Mutating a minibinder against an archaeal RNA-binding protein

A lone tryptophan sits in a loop of the binding site on the target, an RNA-binding protein from Archaea. The rest of the site spans strands rich in basic residues, a short stretch of helix and loops carrying acidic side chains. All structures and binding effects described here are computed, not measured.

The target, possibly one domain of the full protein, is: MGLHSATWRIHASGVDDLSLLEESLRWLAGNGCELTMDKGKSWHGSPQTIMQARVSKKKAAGESLARLGEAALASLIKEGIAKRIDAEKVMHVRVELSKLVQGEIRLAADGHTGATAKGQFKIEVYPGSEPADVMGDTIRSILGIE

The starting 81-residue binder is: SAEDDLKDLMVQAERAIAEVRKSKLSPINKIIALFEFDADFIDQLIALREKYNLSDDIFSEYMYRIKFAFDKAINEVRREQ

Modelled complex:
């Protein structure tokens, strides 16, 4: 599997249904994830919660990526993967939170301003390979295509 | 110019990150502040897209640069815990 780990993160306000968000995050990351919930305050003092689900096993990280589904994964390939990969070899994706809580995966468009769940997939890159190629191969393997 | 305003936006984003990082906020409150600044800077990028009619490629490039900068800062704060 071409991944080391996956992390899903939600930034929630004090009025959000945290139980529903937790359920959604566990569904997206996988039931064996390490979930944390940290409460704090916004820059302006209002209550906020950071929820994070992390999977550190390579197979589980691949299963979390596969959870995005065929339509979303195909869209990532079509739009280009390289732009989503940072200097630390992490691929970034965002899914619309409103759809996630309804059990639907919808990748947030680049200009989306609504709430999202943010996914970070650490890529396992071997010498002589490029992160975008490894991630592309991983997604194509999940989709069952070349 | 669009280029000057985009460069200035990136400079201001890095300044905001530096301000949060050197603050006396708790680690979780630093992370929350970084989330909020990220959203603010994305809103400003959207305004620049409208002002200059930025191409999708240019908009996407700067959107990811902003998000990468803030996510890197968030991850660094979390690792310092």
């Amino acid at each position: 599997m071409g991944l080391h780990s996956a992390t899903w993160r939600i930034h929630a306000s004090g009025v959000d249904d945290l139980s529903l968000l937790e359920e959604s995050l566990r569904w997206l990351a996988g039931n064996g994830c390490e979930l944390t919930m940290d409460k704090g305050k916004s820059w302006h003092g209002s209550p906020q919660t950071i929820m994070q689900a992390r999977v550190s096993k390579k197979k589980a990280a691949g299963e979390s990526l596969a959870r995005l589904g065929e339509a979303a994964l195909a869209s990532l390939i079509k739009e280009g993967i390289a732009k989503r990969i940072d200097a630390e070899k992490v691929m970034h994706v965002r899914v619309e939170l409103s759809k996630l809580v309804q059990g639907e995966i919808r990748l947030a468009a680049d200009g989306h301003t609504g709430a999202t769940a943010k996914g970070q997939f650490k890529i396992e890159v071997y010498p002589g390979s490029e992160p975008a190629d490894v991630m592309g191969d991983t997604i194509r393997s999940i989709l069952g295509i070349e | 110019s669009a280029e000057d305003d985009l460069k200035d936006l990136m400079v201001q984003a890095e300044r905001a990150i530096a301000e949060v990082r050197k603050s006396k906020l708790s680690p979780i409150n630093k992370i929350i502040a970084l989330f909020e600044f990220d959203a603010d800077f994305i809103d400003q990028l959207i305004a620049l897209r409208e002002k200059y009619n930025l191409s999708d490629d240019i908009f996407s490039e700067y959107m990811y640069r902003i998000k990468f900068a803030f996510d890197k800062a968030i991850n660094e704060v979390r690792r310092e815990q």

Binder helix 2 lies against the target around I50 and the tryptophan, W43, while helix 3 runs past target D110, R84, H92 and R9. Each round mutates the best design so far.

Round 1 makes F35L/F37H in helix 2 and is predicted to weaken binding greatly. F35 had rested against target R9, H11 and I50, and F37 against target W43. The variant has no reliable placement. Losing both phenyl rings probably costs packing, though their shares cannot be separated.

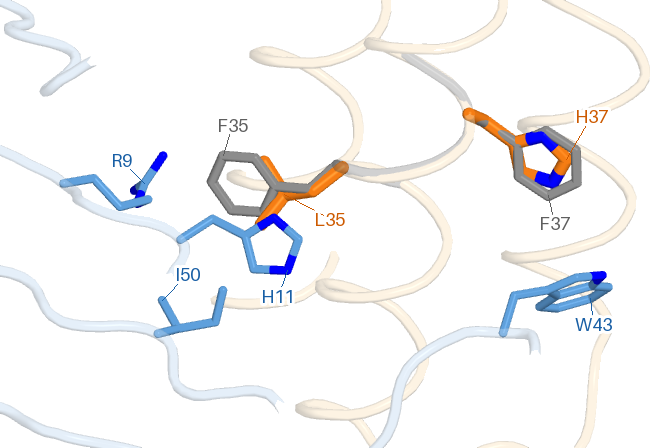
F35L/F37H is overlaid on the earlier pose near target R9, H11, W43 and I50, with old side chains gray, new ones orange and target residues blue. The close-ups each come from a single predicted structure, whose polar contacts are dashed; some don't hold up in repeat predictions, and the text doesn't count them.

In round 2, Y64F/D71H in helix 3 is far inferior by the score. Y64 had hydrogen-bonded to target R84 and D110, while D71 bonded to target H92 and paired with K118. No trustworthy complex emerges, perhaps because histidine cannot replace a carboxylate on this basic surface.

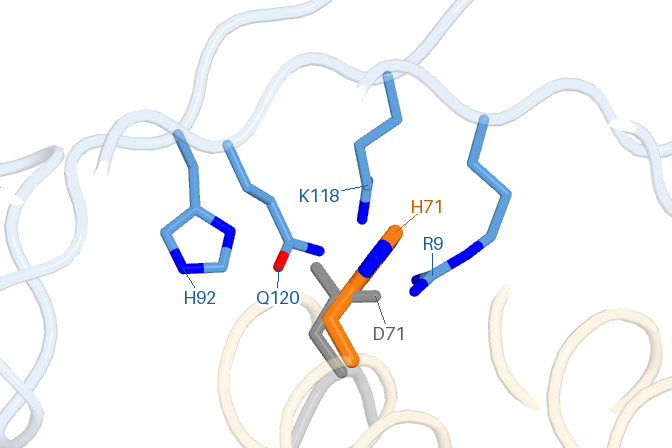
D71H is overlaid on the earlier pose beside target R9, H92, K118 and Q120.

With E36S/S60D/M63R, round 3 is expected to give a much weaker binder. E36 had bonded to the backbone of target W43, and S60 and M63 both met target D110. The new pose is uncertain, but serine may fall short of that backbone, and D60 would put one acid beside another.

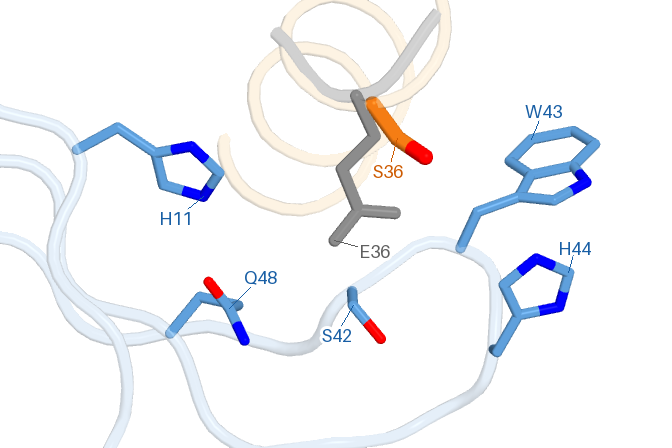
E36S appears on the earlier pose with target S42, W43 and Q48.

Round 4 tries I28E/Y64E/F68D, and the modelled interface deteriorates sharply. I28 had touched target D38 and I50, while the two rings covered target K83 through D86 and H92. The binder no longer docks convincingly, plausibly because three acids are costly to bury where bulky, uncharged groups had packed.

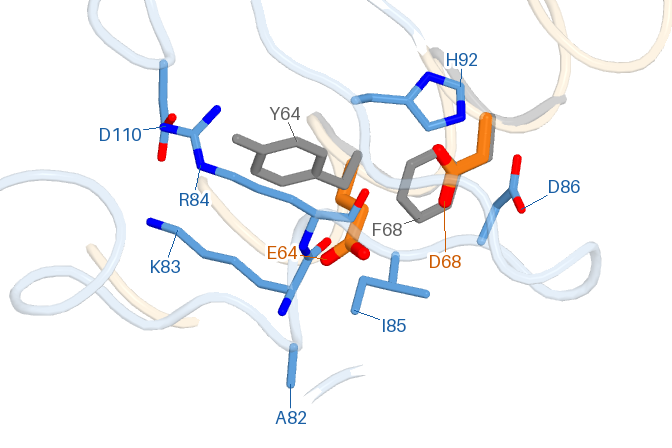
Y64E/F68D is set on the earlier pose by target R84, D86, H92 and D110.

V20L/E36L, in round 5, is predicted to weaken binding severely. V20 in helix 1 had only grazed target W43, whereas E36 lay against target S42 and bonded to the W43 backbone. A leucine side chain cannot make that bond, but without a dependable pose the cause stays open.

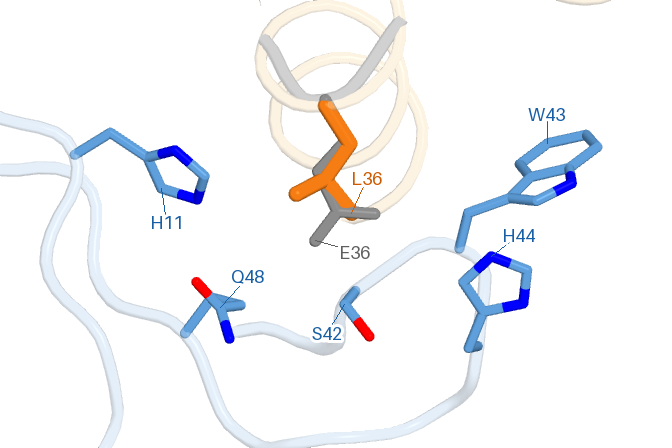
E36L is superimposed on the earlier pose near target H11, S42 and W43.

Round 6 brings I32Y/K67W, which is inferior by the score. Y32 keeps the isoleucine's partners, target G40, K41, Q48 and I50, and adds K39 and a bond to the target D38 backbone. Yet I28 leaves target I50 and E36 leaves target S42, suggesting that the larger ring displaces helix 2. W67 lies against target R94 without the lysine's like charge.

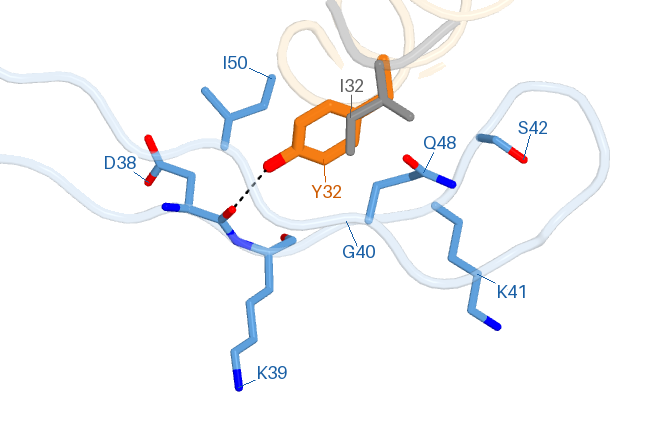
I32Y is shown among target D38, G40, K41, Q48 and I50.

In round 7, Y64F/F68L/R78D is predicted to strengthen binding greatly. R78, near the end of helix 3, had paired with target D38 but sat close to the positive R9. D78 instead forms salt bridges with target R9 and R54. F64 gives up the tyrosine's hydrogen bonds while staying against target K83 and R84, and L68 keeps only target H92. Elsewhere, binder D38 pairs with target R94. The charge reversal is a plausible contributor, though it is not tested alone. All three mutations are carried forward.

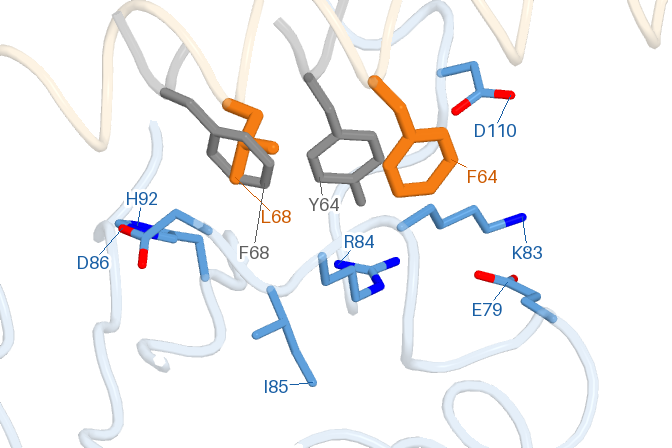
Y64F/F68L is shown with target K83, R84, H92 and D110.

Round 8, I42R/K67Y, leaves predicted binding about unchanged. Y67 trades the lysine's hydrogen bonds with target R94 and A109 for one with H92, and lies against H92, R94 and K118. In helix 2, R42 replaces a marginal contact with a positive charge near target R94, which loses its salt bridge to binder D38. Gains and losses may cancel, and neither mutation is kept.

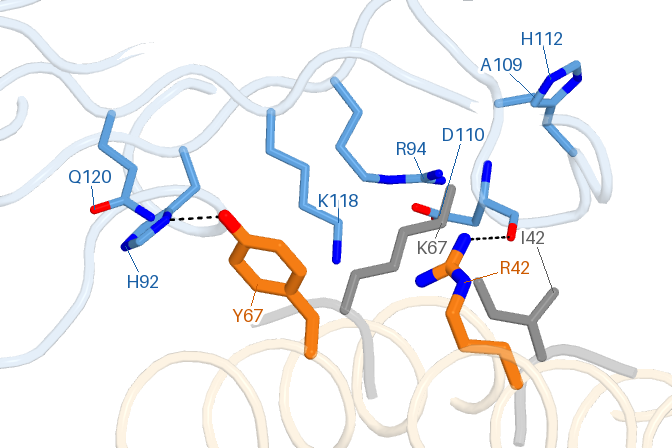
I42R/K67Y appears beside target H92, R94, H112 and K118.

E19K/I74M makes round 9 far inferior by the score. Position 19 in helix 1 loses its faint touch on target W43, and M74 retains target K118 but not R9. F59 and S60 also release target D110, and binder D38 parts from target K118. These scattered losses may matter, but do not clearly explain so large a drop.

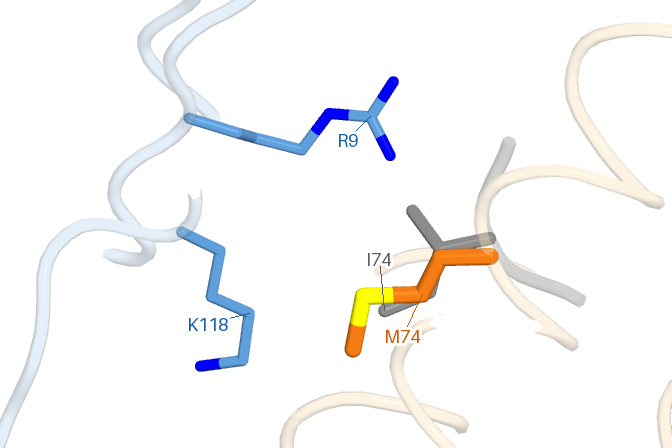
I74M is drawn with target R9 and K118.

The modelled interface deteriorates with F35T/E36L in round 10. F35 had spanned target H11, I50 and K118, and the small threonine reaches only H11. L36 touches target H11 and S42 but lacks the bond to W43. Binder F59 and S60 again lose target D110, and new packing at target G111 and T113 apparently does not compensate.

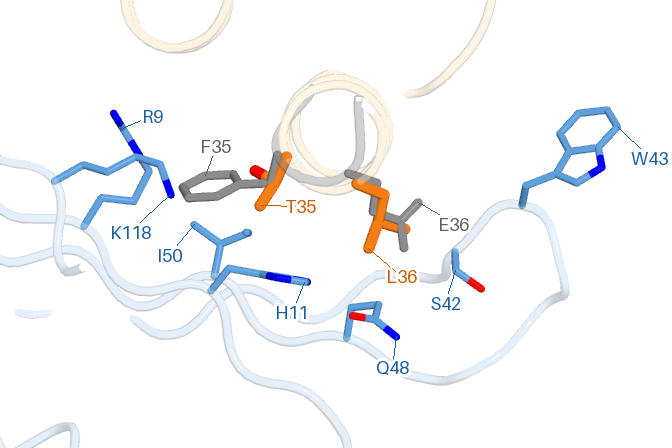
F35T/E36L is shown near target H11, S42, W43, I50 and K118.

Round 11 introduces N29L/F59Y/F64Y, expected to be a weaker binder. N29 had bonded to the backbone of target K41, which leucine only brushes. The tyrosines add hydrogen bonds, Y59 to the target D110 backbone and Y64 to target E79 and R84. These seem not to offset the lost N29 bond and a broken salt bridge between D71 and target K118.

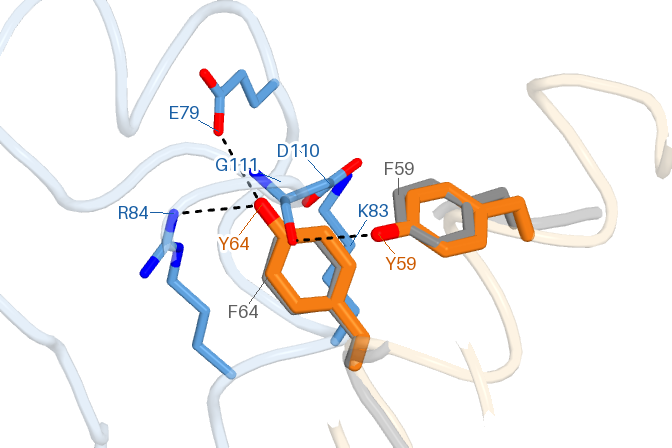
F59Y/F64Y appears with target E79, R84, D110 and G111.

In round 12, A33K/F64Y/L68A is predicted to weaken binding substantially. A33 had sat against target W43, F64 against K83 and R84, and L68 against H92. The variant cannot be placed with confidence. Lysine may crowd the tryptophan, while alanine probably leaves target H92 uncovered.

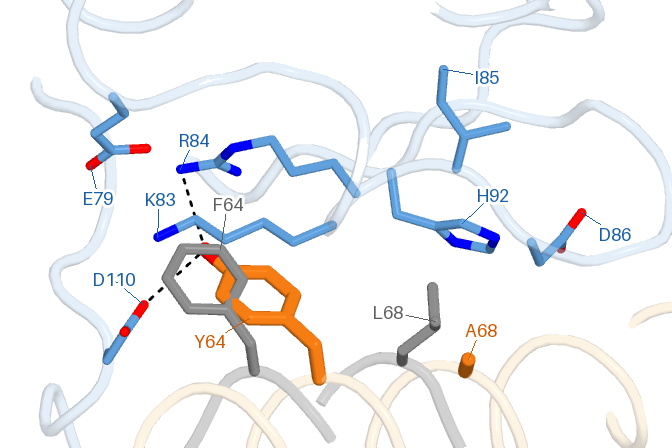
F64Y/L68A is drawn near target K83, R84 and H92.

Round 13 tests E36W/I74M and is inferior by the score. W36 exchanges the bond to the target W43 backbone for one to Q48, and packs against H11 and S42. M74 again misses target R9, and F59 and S60 lose target D110. Added bulk may be shifting the binder more than improving its fit.

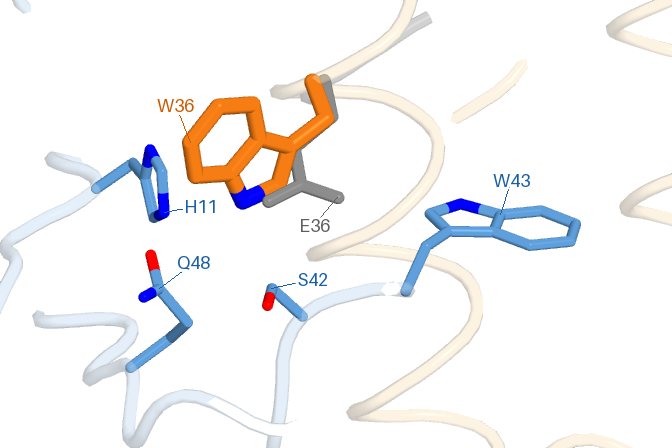
E36W is shown among target H11, S42, W43 and Q48.

I32K/E36K/D78E, in round 14, is expected to be a far weaker binder. I32 had nestled among target G40, K41, Q48 and I50, E36 had bonded to target W43, and D78 had paired with target R9 and R54. No credible pose remains. Two lysines probably suit this basic face poorly, especially in place of a packed isoleucine.

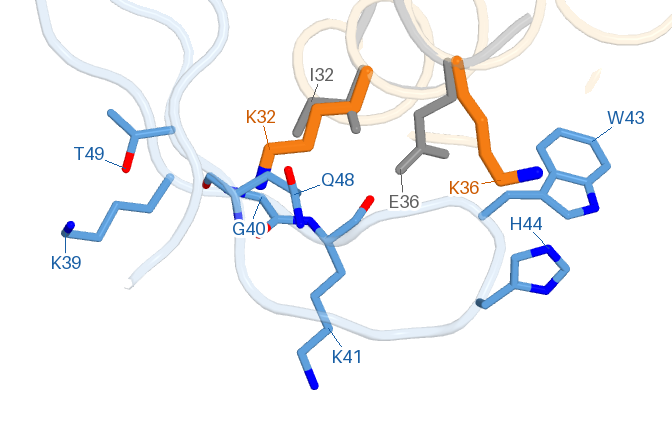
I32K/E36K is laid on the earlier pose by target G40, K41, W43 and Q48.

With D38E/F64R/K67E in round 15, the modelled interface holds about level. Binder E38 keeps a salt bridge to target K118 but drops the one to R94. R64 pairs with target D110 at the price of sitting near R84, and E67 touches target R94 without forming a salt bridge. The charge trades appear to balance, and none is retained.

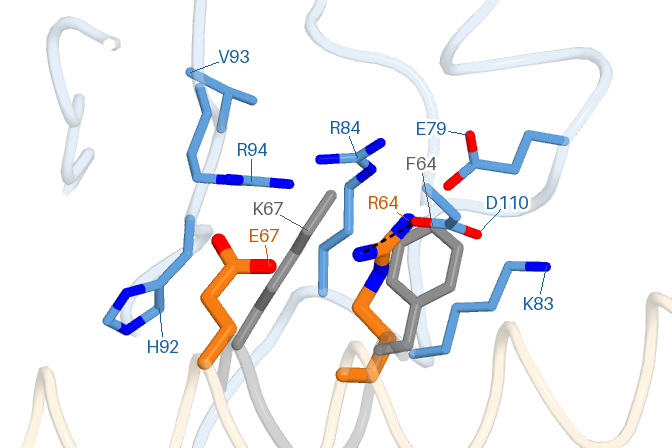
F64R/K67E appears beside target R84, R94 and D110.

Round 16 makes L25Y/I46M/N75D, roughly equal by the score. Loop position 25 loses target W43, while M46 adds target T113 to its contact with G111. D75 turns a hydrogen bond with target R9 into a salt bridge but approaches the acidic D86, which may cancel the benefit. The round 7 design stays.

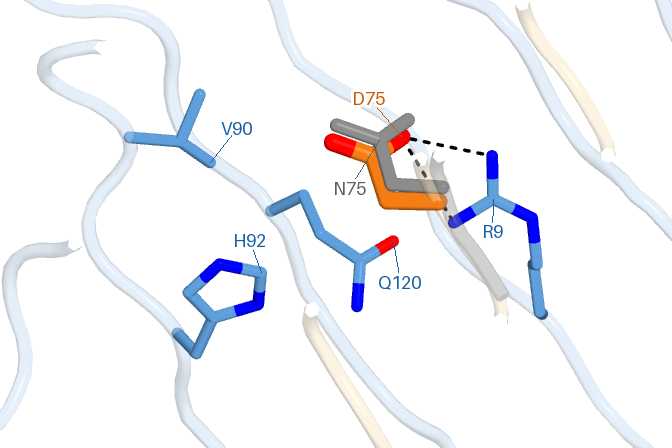
N75D is drawn with target R9, H92 and Q120.

In round 17, F64E/D78E is predicted to weaken binding sharply. E64 loses the ring's packing on target R84 and sits near the like-charged D110. E78 keeps its charge yet hardly contacts target R9 and R54, so those salt bridges seem to depend on side-chain length as well.

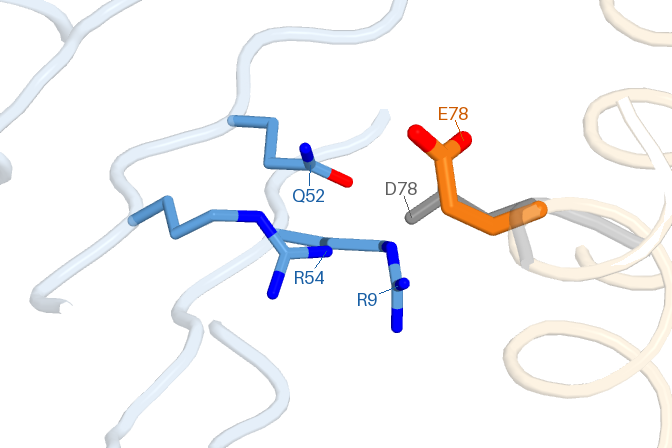
D78E is shown by target R9, Q52 and R54.

Round 18 applies K67W/L68F, and the modelled interface improves. W67 replaces the lysine's hydrogen bonds with a broad ring against target H92 and R94. The restored F68 reaches target R84, I85 and D86 as well as H92. This packing appears to outweigh the loss of two salt bridges to target K118 and of the E36 bond to target W43. Both mutations are kept. In hindsight, I32Y is the likelier liability in round 6, although the backgrounds differ.

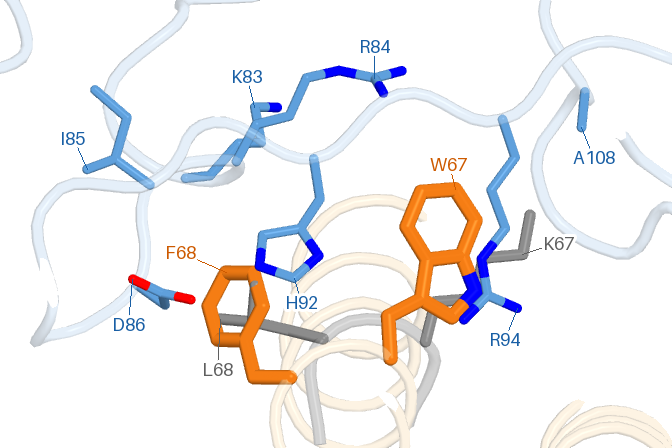
K67W/L68F appears among target R84, I85, D86, H92 and R94.

The best design overall differs from the start by Y64F/K67W/R78D and is expected to be a far stronger binder: SAEDDLKDLMVQAERAIAEVRKSKLSPINKIIALFEFDADFIDQLIALREKYNLSDDIFSEYMFRIWFAFDKAINEVDREQ

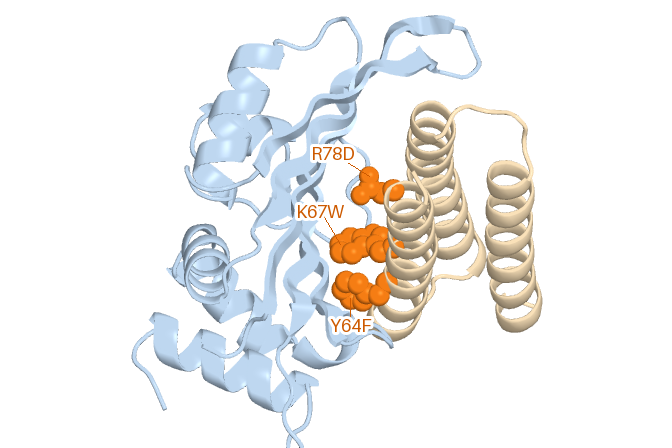
The whole final complex shows the target in pale blue and the binder in pale orange, with side chains changed from the start as orange spheres.

For this target, the predictions favor aromatic side chains in the middle of helix 3: F64 against target K83 and R84, W67 against H92 and R94, and F68 across R84 through D86 and H92. They also favor short acids facing the basic strands, with binder D38 and D71 near target R94 and D78 near target R54. On helix 2, they favor I28, I31, I32 and F35 clustered around target I50, with N29 bonding to the target K41 backbone and E36 beside target S42. Binder F59, S60 and M63 hold target D110, and I74 and N75 meet target R9. Target W43, though conspicuous, is not among the final design's main contacts.

The predictions disfavor charges at binder positions 28 and 32, acids at 60 or 64 beside target D110, smaller residues at 35, replacement of E36, methionine at 74 and a longer acid at 78. Each of these was tried alongside other mutations, so they are tendencies rather than isolated effects.